Biochemist: The target is a CARDB domain-containing protein from Haloferacaceae.

Target sequence: MNRREYLATFSASVTGLTILSGTSKAASDAAGSLHLEELPDDRQTLGDEAKVKVEVKNEGDSSNRMYVGYSVTDPDGDYLDNGKTTDKATEYLSSGDTQIMTLEWTVTEDASPGEYGFIVKLWDNRENNNGPDESMQDELDTIDRTDETVFKVVK

Starting minibinder: QEKNLSPRERELMARHEQMGFRALQRFRKRAERAMAEGTPEAFAKSKQRYERHRNELAKALARFGSPVFAVLIAELDAAYAEVVASQ

Structural biologist: All structures and binding outcomes here are computed rather than measured.

Biochemist: What does Ala60→Leu do to the binder?

Structural biologist: The modelled interaction gets much weaker. Ala60, on helix 2, only grazes target Met136, and the mutant has no reliable placement on the target. Leucine may be too bulky for the space.

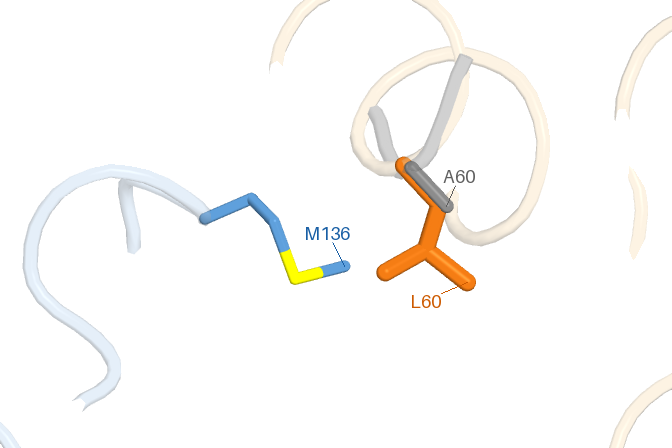
Ala60→Leu beside target Met136, with the old side chain gray, the new one orange and target residues blue. Here and below, any dashes link polar atoms that lie close in one sampled model; some don't hold up in repeat predictions, and the text doesn't count them.

Biochemist: And Arg22→Lys, on helix 1?

Structural biologist: It is predicted to bind far more weakly. Arg22 forms salt bridges with target Asp144 and Asp147, whereas lysine yields no convincing complex. The charge is the same, so arginine's reach and broad guanidinium group probably matter.

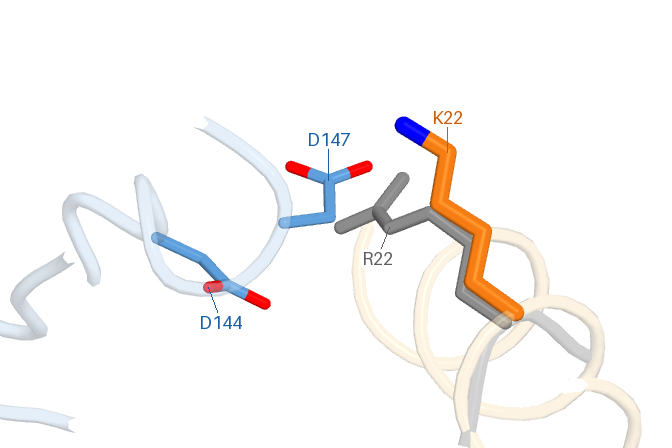
Arg22→Lys with target Asp144 and Asp147.

Biochemist: What about Glu9→Arg?

Structural biologist: It underperforms badly in silico, leaving the binder's position uncertain. Glu9, on helix 1, has no lasting contact with the target, so the contacts don't explain this.

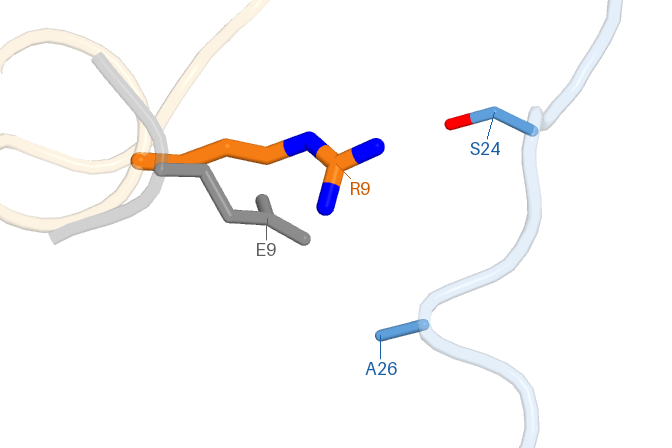
Glu9→Arg with target Ser24 and Ala26.

Biochemist: How does its neighbor fare with Arg8→Ser?

Structural biologist: That mutant is far inferior by the score. Arg8 brushes target Ala31, Gly32, Ser33 and Glu59, and with serine no clear binding mode emerges. A short, neutral side chain may forfeit attraction to that glutamate.

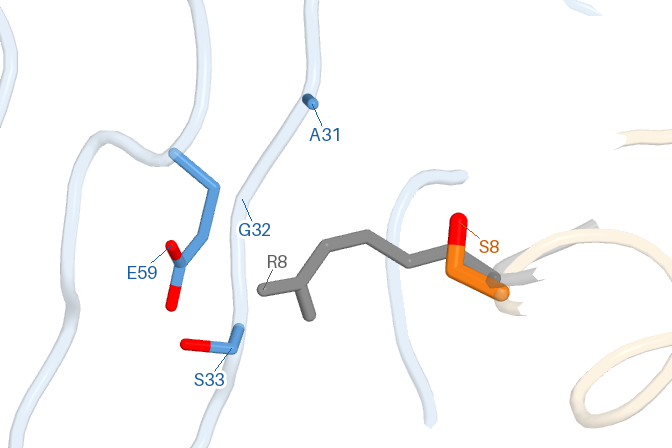
Arg8→Ser with target Ala31, Gly32, Ser33 and Glu59.

Biochemist: What happens with Arg49→Asn, on helix 2?

Structural biologist: The modelled interaction gets weaker. Arg49 makes a salt bridge with Asp78 in a target loop, which the shorter, uncharged asparagine scarcely reaches. The binder shifts and its Arg52 pairs with that aspartate, apparently without making up the loss.

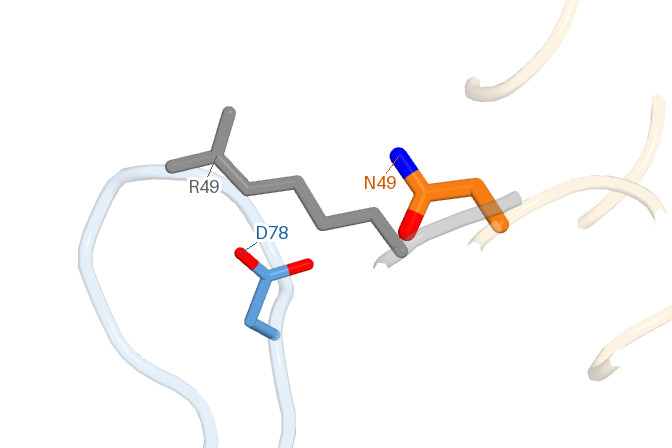
Arg49→Asn with target Asp78.

Biochemist: And Ala70→Glu, on helix 3?

Structural biologist: It is computed to be unfavorable, with no dependable docking arrangement. Ala70 has no consistent target partner, so the contacts offer no explanation. Added negative charge might suit this acidic site poorly.

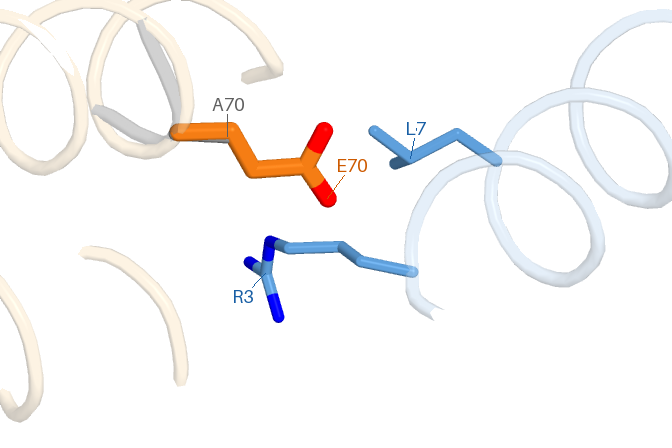
Ala70→Glu with target Arg3 and Leu7.

Biochemist: What does Arg22→Val give?

Structural biologist: Much weaker predicted binding, and no well-defined complex. Valine has neither the length nor the charge to pair with target Asp144 and Asp147, which likely accounts for the drop.

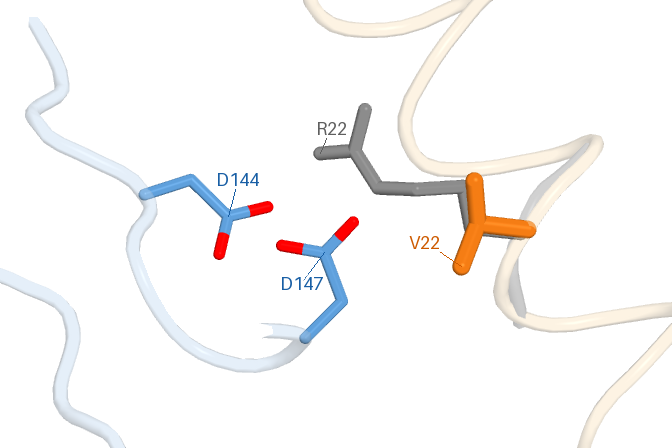
Arg22→Val with target Asp144 and Asp147.

Biochemist: And Arg22→Pro?

Structural biologist: It also underperforms severely in silico and cannot be placed reliably. Proline cannot make arginine's salt bridges and may distort helix 1. Since lysine and valine fare badly too, losing arginine itself seems the common cause.

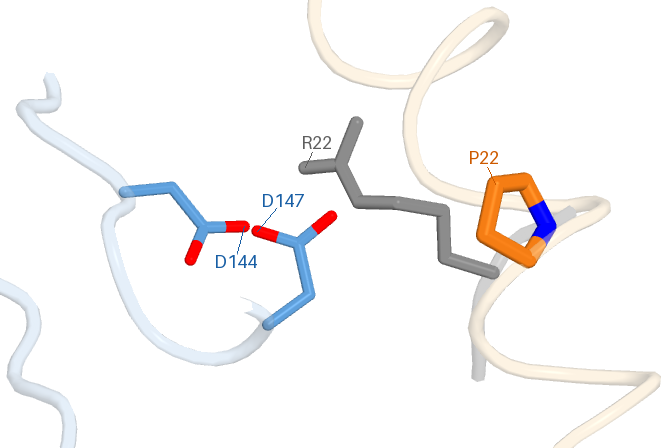
Arg22→Pro with target Asp144 and Asp147.

Biochemist: How about Arg63→Ala?

Structural biologist: The mutant is predicted to bind more weakly. From helix 2, Arg63 hydrogen-bonds to the backbone of target Met136 and Glu139 and rests against Met136 and Gln137. Alanine's methyl group cannot supply those bonds, which may be why the binding geometry becomes uncertain.

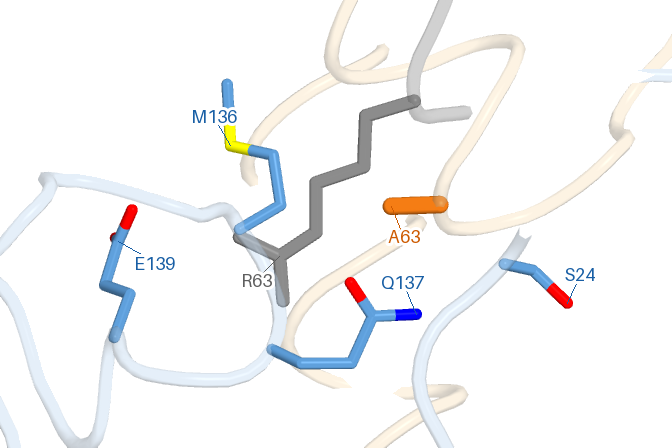
Arg63→Ala with target Ser24, Met136, Gln137 and Glu139.

Biochemist: What comes of Arg15→Thr?

Structural biologist: It is computed to be highly unfavorable. Arg15, on helix 1, forms a salt bridge with target Asp141 and a hydrogen bond to the backbone of Thr142. Threonine gives no credible complex, presumably being too short and lacking the charge to engage that strand.

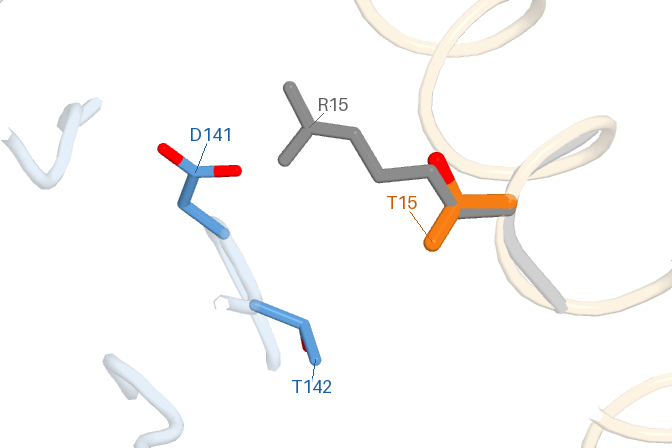
Arg15→Thr with target Asp141 and Thr142.

Biochemist: And Met19→Arg, a turn along the helix?

Structural biologist: The modelled interaction gets far weaker. Met19 lies against target Asp144, and although arginine could in principle pair with it, the mutant finds no clear orientation. Perhaps another large cation fits poorly between binder Arg15 and Arg22.

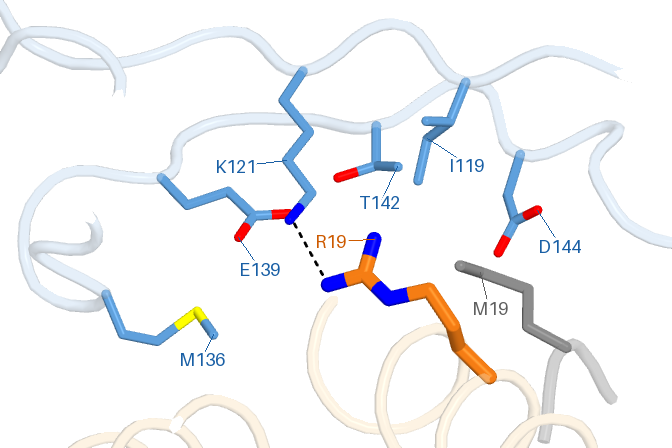
Met19→Arg with target residues including Ile119, Lys121 and Asp144.

Biochemist: What does Lys59→Leu do?

Structural biologist: It outperforms the starting design in silico and becomes the current lead. Both side chains sit against target Met136 from helix 2, but nonpolar leucine plausibly suits methionine better. The binder also shifts, bringing its Leu12 against target Leu140.

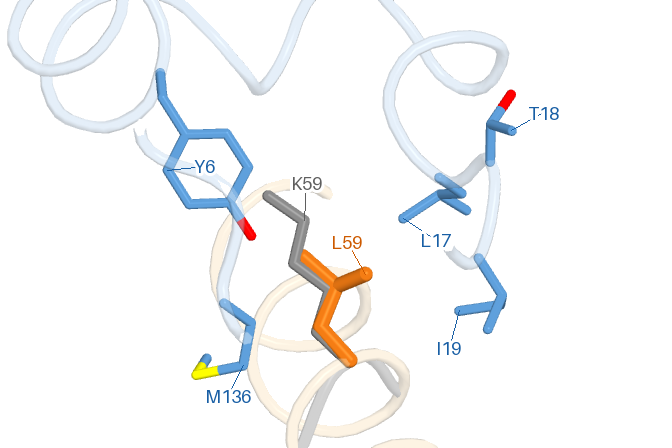
Lys59→Leu with target Tyr6, Leu17, Thr18, Ile19 and Met136.

Biochemist: On that background, what about Arg15→Lys?

Structural biologist: It is predicted to bind much more tightly and is carried forward. Lysine keeps the salt bridge to target Asp141 and the backbone hydrogen bond to Thr142, and now also nestles against Thr142 as the binder adjusts. Given the threonine result, this spot seems to need a long cation, with the slimmer one fitting better.

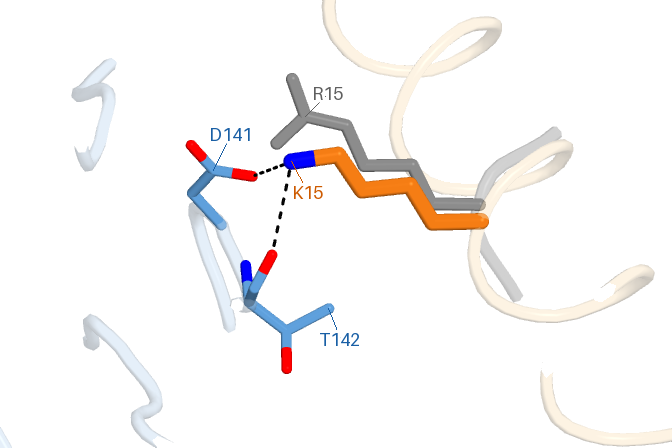
Arg15→Lys with target Asp141 and Thr142.

Biochemist: And adding Arg30→Asn?

Structural biologist: The mutant is superior by the score and becomes the current lead. Arg30, on helix 1, hydrogen-bonds to the backbone of target Asp76 and Gly77, while asparagine keeps only the bond to Asp76. However, the binder moves and its Arg49 gains a salt bridge with that aspartate, so the smaller side chain may allow a better fit against the loop.

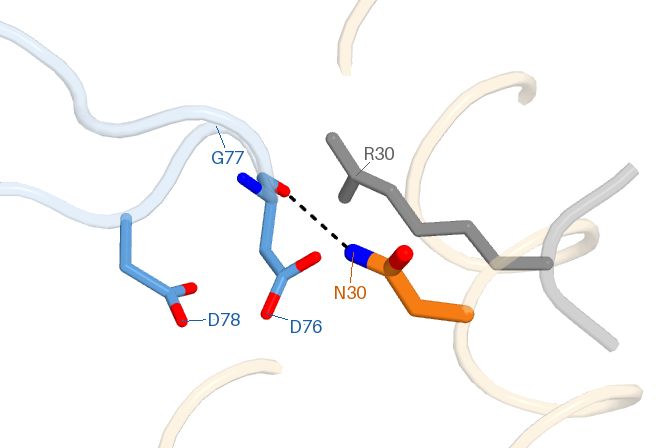
Arg30→Asn with target Asp76, Gly77 and Asp78.

Biochemist: How does Lys15→His compare with the current lead?

Structural biologist: It underperforms by a wide margin in silico, so lysine stays. Histidine, shorter and mostly neutral, loses the bridge to target Asp141 and only skims Thr142. As the binder repositions, its Arg8 lets go of target Glu59, and its Asn30 loses the bond to target Asp76. Lys15 thus appears to help align the wider interface.

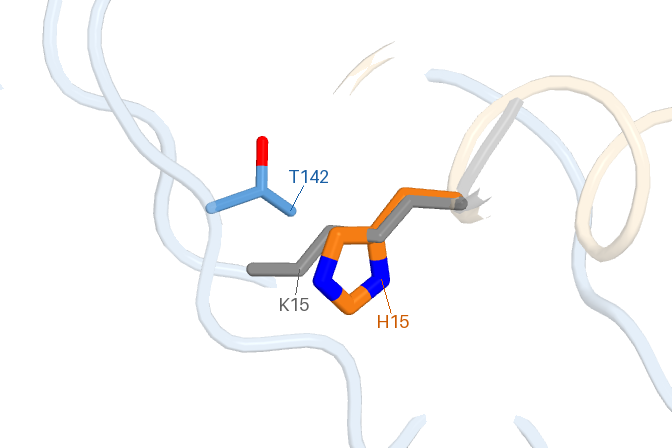
Lys15→His with target Thr142.

Biochemist: What about Arg54→Met?

Structural biologist: Predicted binding is essentially unchanged, and the mutation is not kept. Arg54, on helix 2, has no persistent target contact. The binder shifts, but methionine merely grazes target Phe10, apparently adding little.

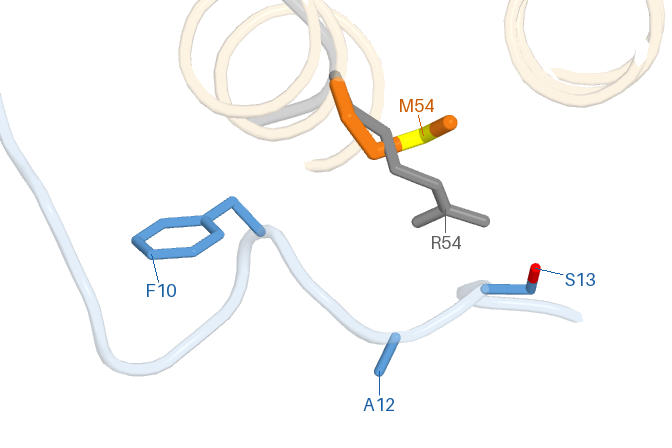
Arg54→Met with target Phe10, Ala12 and Ser13.

Biochemist: Which design ranks highest overall?

Structural biologist: Arg15→Lys/Arg30→Asn/Lys59→Leu, which gives a confidently modelled interface and is predicted to bind far more tightly than the start.

Its sequence: QEKNLSPRERELMAKHEQMGFRALQRFRKNAERAMAEGTPEAFAKSKQRYERHRNELALALARFGSPVFAVLIAELDAAYAEVVASQ

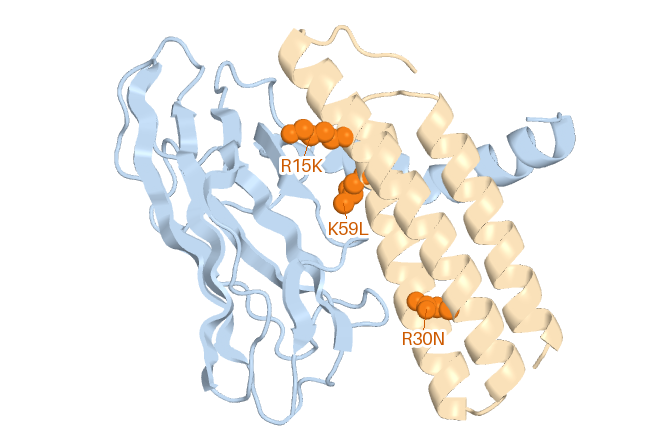
The final complex, with the target pale blue, the binder pale orange and the Arg15→Lys/Arg30→Asn/Lys59→Leu side chains as orange spheres.

Biochemist: So what does this target want from a binder?

Structural biologist: The predictions favor positive side chains matched individually to its acidic residues. On binder helix 1, that means Arg8 for target Glu59, Lys15 for Asp141 and Arg22 for Asp147. The target's Asp76–Asp78 loop takes salt bridges from binder Arg33, Lys45 and Arg49, alongside a small, neutral hydrogen-bond donor, Asn30.

Around target Met136, they favor nonpolar leucine at binder position 59, a small alanine at 60, and Arg63 to reach the backbone. Binder Leu12, His16 and Met19 add packing along the target's Met136–Asp144 stretch.

They disfavor replacing binder Arg22, even with lysine, putting short neutral residues at 8, 15, 49 or 63, and adding bulk at 60. Charge alone is a poor guide: glutamate at binder position 70 is computed to be unfavorable, but arginine at 9 or 19 is even more so, despite the acidic site.